The surface that this nanobody covered was a patch of helices and adjoining loops on a MafI family immunity protein from Marinobacter, with charged, polar and hydrophobic side chains lying close together.

Target sequence: MSARLTAQQVSKALFDADPMNTCCRENDCFDEYDYVAEAVTERLAEGLSLDQALVEEISKWFFDGAHFDVSRLTLAFKLLREEW

Starting nanobody: QVQLVESGGGLVQPGGSLRLSCAASRSILRYDVSGWYRQAPGKERESVASHIGGGTTSYADSVKGRFTISRDNAKNTVYLQMNSLKPEDTAVYYCTTLWSDDYELSWGQGTQVTVSS

Co-folded model of the target and the binder:
Amino acid sequence: MSARLTAQQVSKALFDADPMNTCCRENDCFDEYDYVAEAVTERLAEGLSLDQALVEEISKWFFDGAHFDVSRLTLAFKLLREEW
Amino acid sequence: QVQLVESGGGLVQPGGSLRLSCAASRSILRYDVSGWYRQAPGKERESVASHIGGGTTSYADSVKGRFTISRDNAKNTVYLQMNSLKPEDTAVYYCTTLWSDDYELSWGQGTQVTVSS
Repeated sequence: MSARLTAQQVSKALFDADPMNTCCRENDCFDEYDYVAEAVTERLAEGLSLDQALVEEISKWFFDGAHFDVSRLTLAFKLLREEW
Repeated sequence: QVQLVESGGGLVQPGGSLRLSCAASRSILRYDVSGWYRQAPGKERESVASHIGGGTTSYADSVKGRFTISRDNAKNTVYLQMNSLKPEDTAVYYCTTLWSDDYELSWGQGTQVTVSS
């Protein structure tokens, strides 16, 4: 799929889904996922699929590159799918 | 109605091997995310292995080096090769697929693995 997702769109989806339970909405941390979102768009521009880009960047930023439960990203994926 | 059906569980001695299979009722596509979870009695379910589109795999530290996830898309089947099994690997194992077209998550019914001398 050709990715026309912007970092703002990715950040909004991650903020709304809050897959890492940071409580960003409750704490008005609207930029909580901004850097992750920018990294995701860079991976998409390099040719990675959405699943690869999101999983790899979440792993890097929140889990030091380690394994995590990918099902936590289900809502974020659904929100981003709506933008395609 | 997507169905995932696990098989290959059973009773095995410590140090033994098992290969779990997960047959899907629909085609598994390149960007579908496959996974294996396990749940031991009295414990929370944990993700043990993931297979992401493009062939990237990851494993929980407790199984790394012993378990291998693989996928045969021609057979719509995901595998978990489990080697050097330990009593602490005893659990019900579930396969999952996160479908890339709608990002719905499907779960199998589970297969029991028991590692006991």

Every structure and outcome here was a prediction, with no affinity measurement behind it. Residues are numbered sequentially along each chain, not by an antibody scheme. Edited residues always belonged to the binder, and the starting nanobody was the first running best.

## Position 101

We began in CDR3, with tyrosine in place of Asp101, whose backbone hydrogen-bonded to the target's Arg81. Computed binding hardly moved, and the edit was dropped. Tyrosine made the same backbone bond, which probably explains why the side chain mattered little.

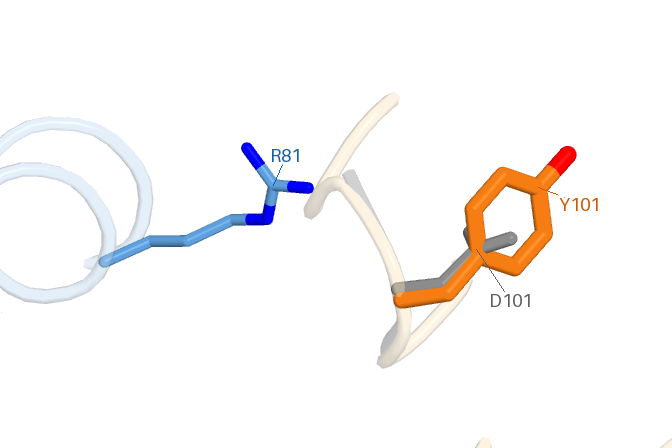
Tyrosine in place of Asp101 beside Arg81, with the old side chain gray, the new one orange and target residues blue. Throughout, dashed lines are the polar contacts of just the one model drawn; the text counts only contacts that most of the models share.

## Positions 52 and 103

Next came leucine in place of Ile52 and serine in place of Tyr103. On the target, Ile52 of CDR2 had rested against Asp51, Gln52 and Val55, and Tyr103 of CDR3 against Phe77 and Arg81. Predicted binding was weaker, and neither edit stayed. No reliable binding arrangement emerged; either the altered branching or the missing ring could have been responsible.

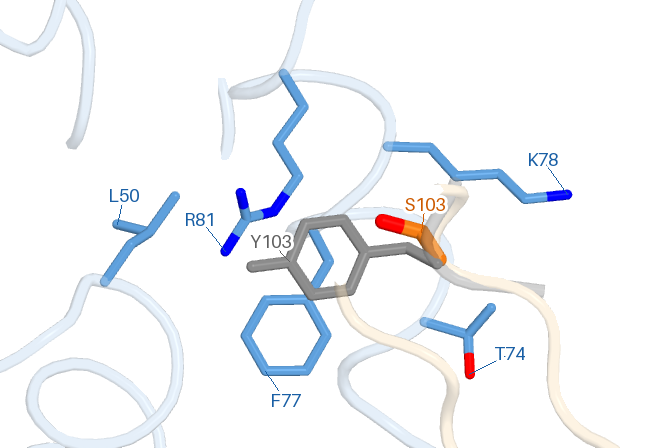
Serine in place of Tyr103, with the target's Phe77, Lys78 and Arg81.

## Positions 52 and 53

This design had glutamine in place of Ile52 and tyrosine in place of Gly53, whose backbone hydrogen-bonded to the target's Asp51 and Gln52. It underperformed badly in silico and was discarded. The model could not place it convincingly. Perhaps glutamine was too polar beside Val55, or tyrosine crowded the loop.

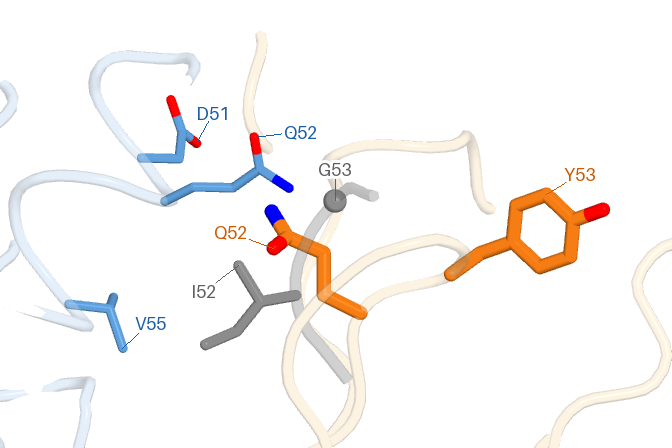
Glutamine and tyrosine in place of Ile52 and Gly53, with the target's Asp51, Gln52 and Val55.

## Position 59

What about phenylalanine in place of Tyr59, which only grazed the target's His67? The predicted effect was neutral, so tyrosine stayed. Phenylalanine grazed His67 too, suggesting that the hydroxyl contributed little.

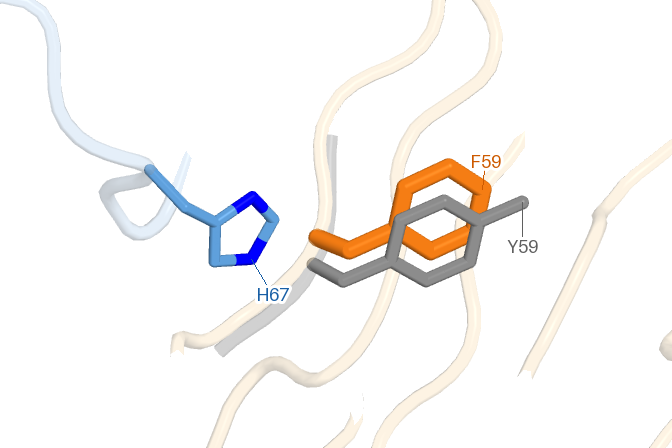
Phenylalanine in place of Tyr59, near the target's His67.

## Positions 31 and 105

Proline in place of Tyr31 came with isoleucine in place of Leu105. Tyr31, in CDR1, had leaned on the target's Ser49, while Leu105 skimmed Ser71. Predicted binding was essentially unchanged, and both edits were dropped. The new residues made only glancing contacts. Elsewhere, gains and losses may have cancelled: the binder's Thr56 bonded to the target's Gln52 and its Leu98 swapped Phe77 for Val70 and Ser71, while its Val33 and Asp101 lost their partners.

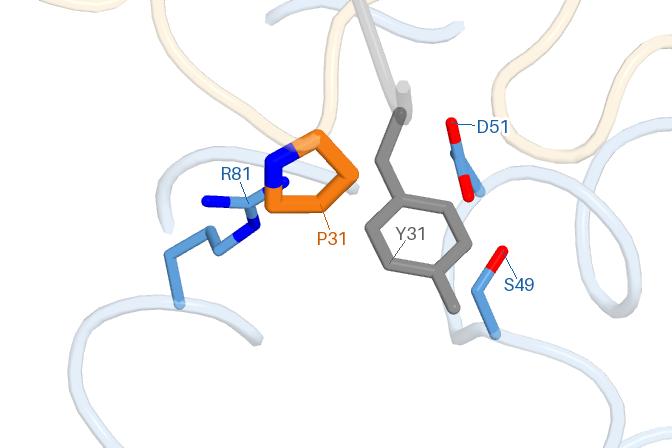
Proline in place of Tyr31, with the target's Ser49, Asp51 and Arg81.

## Position 58

Here we had leucine in place of Ser58, a CDR2 residue that lay against the target's His67 and hydrogen-bonded to it. Computed binding went down sharply, and serine was retained. The complex was too uncertain to read, but leucine is bulkier and cannot make that side-chain bond.

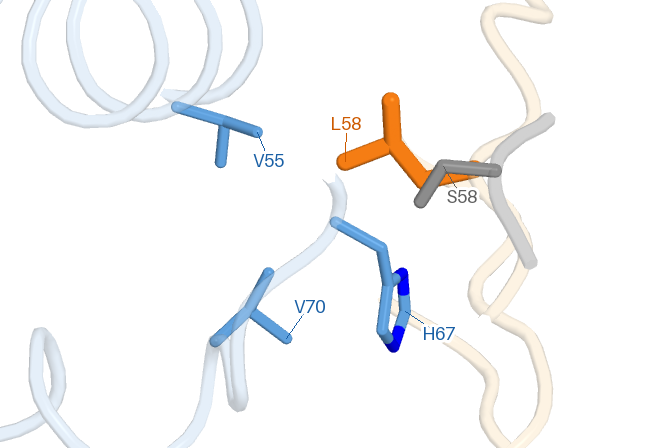
Leucine in place of Ser58, with the target's Val55, His67 and Val70.

## Position 58 again

The same partner of His67 was then edited differently, with aspartate in place of Ser58. This was expected to reduce affinity greatly, and it was not kept. Again no dependable arrangement appeared. Aspartate can accept hydrogen bonds, so the two results suggested a site that needed something small and neutral as well as polar.

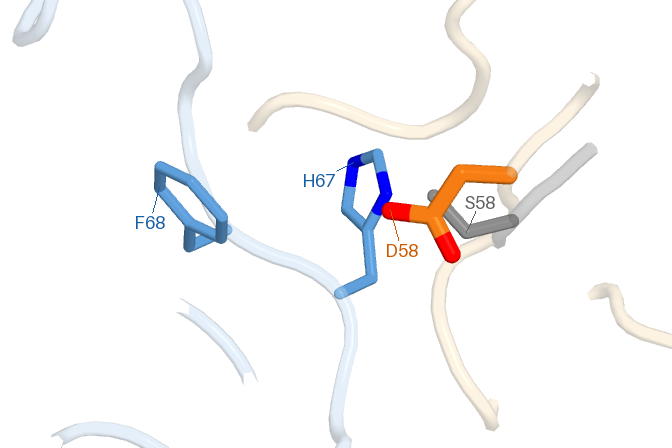
Aspartate in place of Ser58, with the target's His67 and Phe68.

## Positions 52 and 104

Two side chains were each shortened by a carbon: valine in place of Ile52, which touched the target's Asp51, Gln52 and Val55, and aspartate in place of Glu104, which formed a salt bridge with Lys78. Predicted binding was stronger, making this the running best. Both residues kept their partners. The binder's Tyr103 also reached the target's Asp51 and hydrogen-bonded to it, while Gly53 lost its bond there. The shorter pair may have allowed a closer fit, though this design alone could not divide the credit.

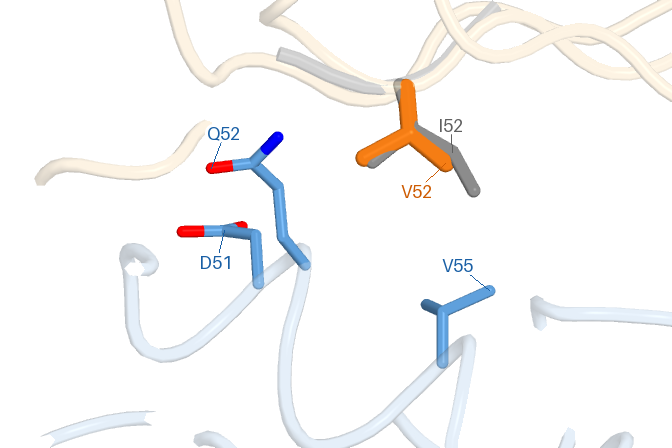
Valine in place of Ile52, with the target's Asp51, Gln52 and Val55.

## Position 104

Serine in place of Asp104 then changed the residue paired with the target's Lys78. The predicted effect was negative, so aspartate remained. Serine found no lasting partner, and the lost charge attraction was the likely cost.

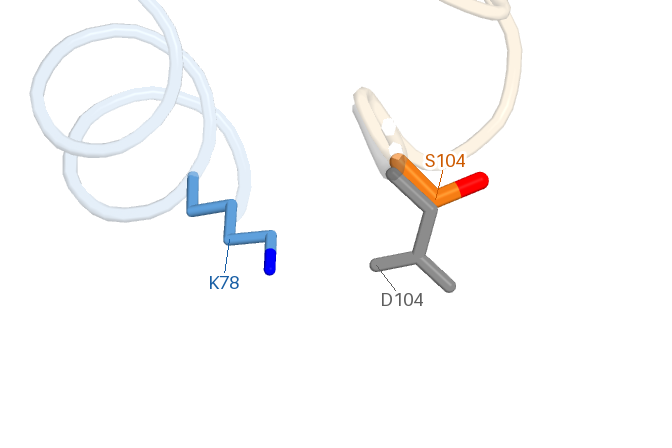
Serine in place of Asp104, near the target's Lys78.

## Positions 53 and 103

Now came tyrosine in place of Gly53 and arginine in place of Tyr103. Glycine had merely brushed the target's Gln52, whereas Tyr103 engaged Asp51, Phe77 and Arg81. The design underperformed in silico and was set aside. The new tyrosine made no stable contact, and arginine lay against the target's Lys78 instead. Exchanging a well-seated ring for a positive charge among basic residues plausibly hurt, although either edit could have contributed.

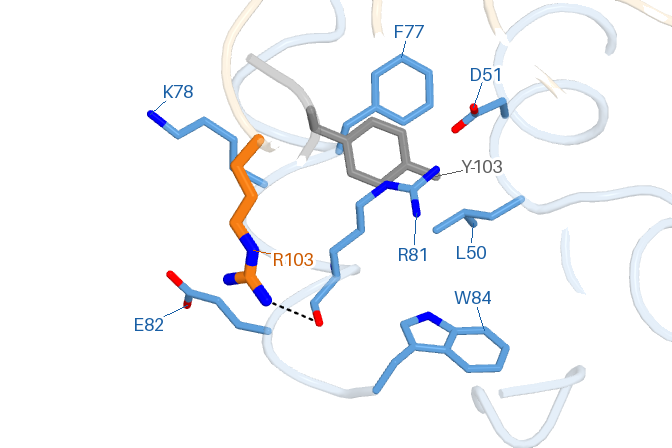
Arginine in place of Tyr103, with target residues including Asp51, Phe77, Lys78 and Arg81.

## Positions 103 and 104

With proline in place of Tyr103 and tyrosine in place of Asp104, one design altered both the ring against the target's Phe77 and the acid facing Lys78. Computed binding fell steeply, and the running best stood. No trustworthy complex resulted, perhaps because two useful side chains went at once and proline constrained the loop.

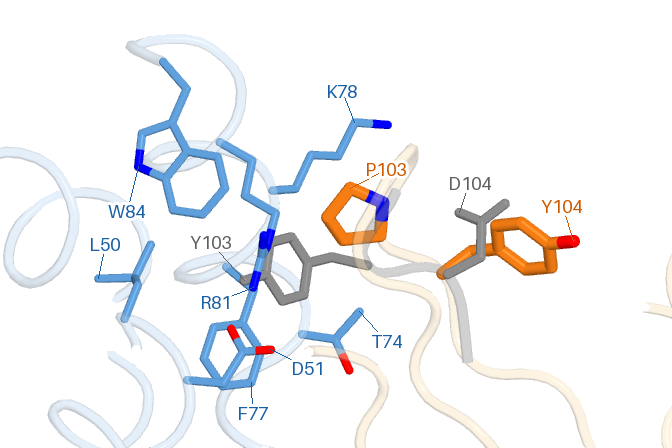
Proline and tyrosine in place of Tyr103 and Asp104, with target residues including Phe77, Lys78 and Arg81.

## Position 50

Back in CDR2, we had threonine in place of Ser50, which made only light contact with the target's His67 and Val70. This was expected to enhance affinity, and it became the running best. Threonine settled against Val70, its extra methyl group probably supplying hydrophobic contact.

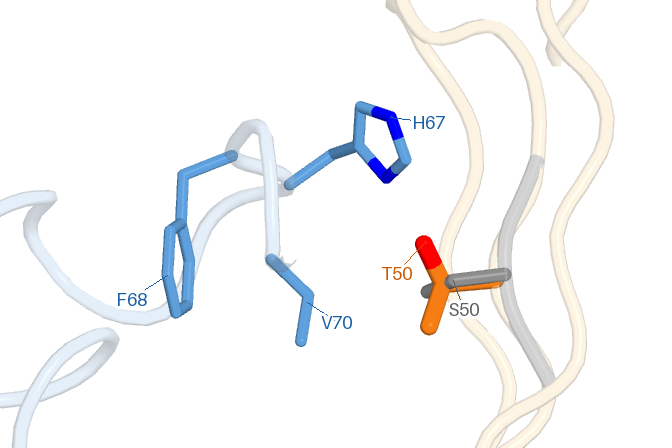
Threonine in place of Ser50, with the target's His67, Phe68 and Val70.

## Positions 52 and 53 again

Serine in place of Val52 was paired with asparagine in place of Gly53. Valine had touched the target's Asp51, Gln52 and Val55, and glycine had skimmed Gln52. Predicted binding was much weaker, and the pair was rejected. Both new residues hydrogen-bonded to Asp51, asparagine through its backbone. However, serine missed Gln52 and Val55, and the binder's Tyr103 left Asp51. The new bonds apparently could not repay those losses.

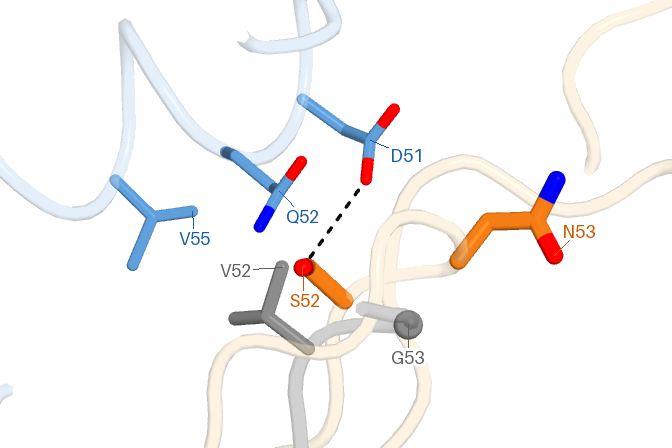
Serine and asparagine in place of Val52 and Gly53, with the target's Asp51, Gln52 and Val55.

## Position 52

Isoleucine in place of Val52 restored the original residue beside the target's Asp51, Gln52 and Val55. Computed binding went down, so valine stayed. Isoleucine held Gln52 and Val55 but lost Asp51. Because this edit came alone, it showed a preference for valine in this setting, presumably a matter of size.

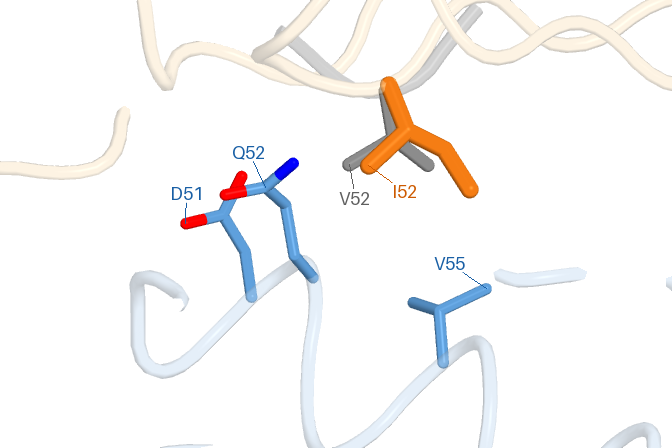
Isoleucine in place of Val52, with the target's Asp51, Gln52 and Val55.

## Positions 100 and 103

This design carried asparagine in place of Ser100, which grazed the target's Asp51, and leucine in place of Tyr103, which bonded to Asp51 and lay against Phe77 and Arg81. The predicted effect was strongly negative, and neither was kept. Asparagine only brushed Arg81, and leucine shifted to Thr74 and Lys78. The binder's Asp104 lost its salt bridge, and its Asp32 approached the like-charged Asp51 of the target. Both changes probably added to the cost of losing the ring.

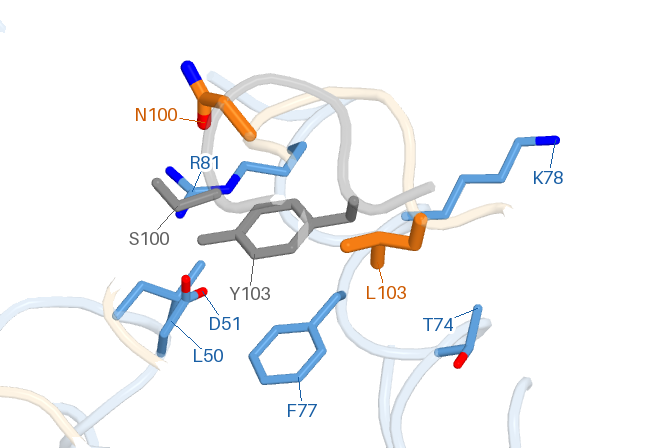
Asparagine and leucine in place of Ser100 and Tyr103, with target residues including Asp51, Thr74, Lys78 and Arg81.

## Positions 31 and 33

In CDR1 came serine in place of Tyr31, which leaned on the target's Ser49, and asparagine in place of Val33, which touched Asp51 and Val70. The design outperformed the running best in silico and replaced it. Serine hardly reached Asp51, while asparagine sat against it and made a hydrogen bond. An amide plausibly suited that carboxylate better than valine did, though neither edit was tested alone.

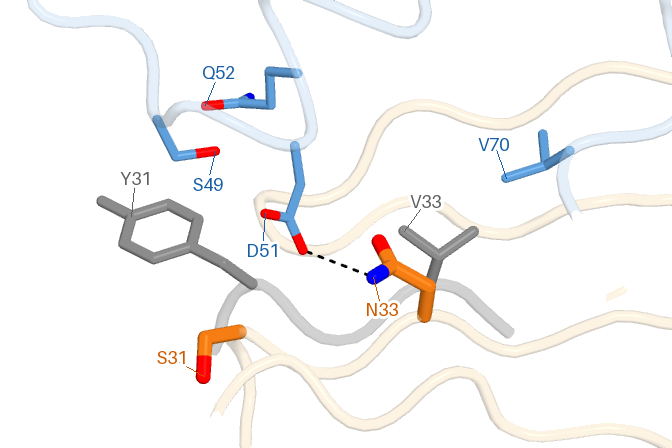
Serine and asparagine in place of Tyr31 and Val33, with the target's Ser49, Asp51, Gln52 and Val70.

## What the target wanted

The best design overall carried Ser31, Asn33, Thr50, Val52 and Asp104. Its modelled interface was confident, and its predicted binding was far stronger than at the start.

Final nanobody: QVQLVESGGGLVQPGGSLRLSCAASRSILRSDNSGWYRQAPGKERESVATHVGGGTTSYADSVKGRFTISRDNAKNTVYLQMNSLKPEDTAVYYCTTLWSDDYDLSWGQGTQVTVSS

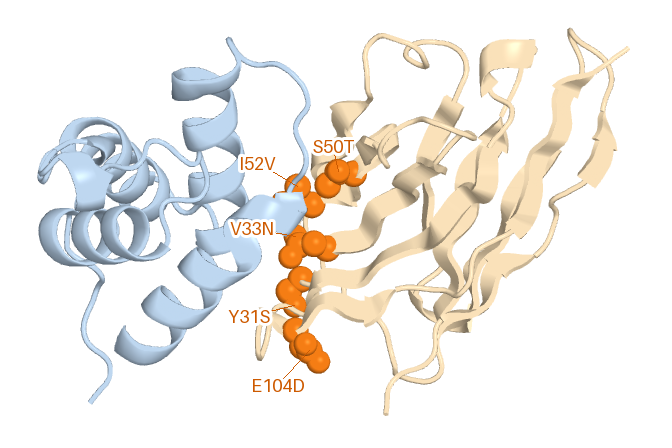
The final complex, with the target pale blue, the binder pale orange and the changed side chains as orange spheres.

The predictions favored neutral hydrogen-bond donors, the binder's Asn33 and Tyr103, around the target's Asp51, with the Tyr103 ring also covering Phe77 and Arg81. They favored compact, branched side chains in CDR2: Val52 against the target's Val55 and Thr50 against Val70. The target's His67 suited a small hydroxyl at binder position 58. An acid at 104 beat serine, although its salt bridge to Lys78 was not evident in the final model.

Never edited, the binder's framework Tyr37 and Ser47 hydrogen-bonded to the target's Asp69 and His67 respectively, and its Leu98 rested on Phe77. Binder positions 31, 59, 101 and 105 appeared more tolerant. The predictions argued against bulk or negative charge at 58, and against designs that replaced Gly53, put a polar residue at 52 or gave up Tyr103, though those three changes were only ever tried alongside another edit.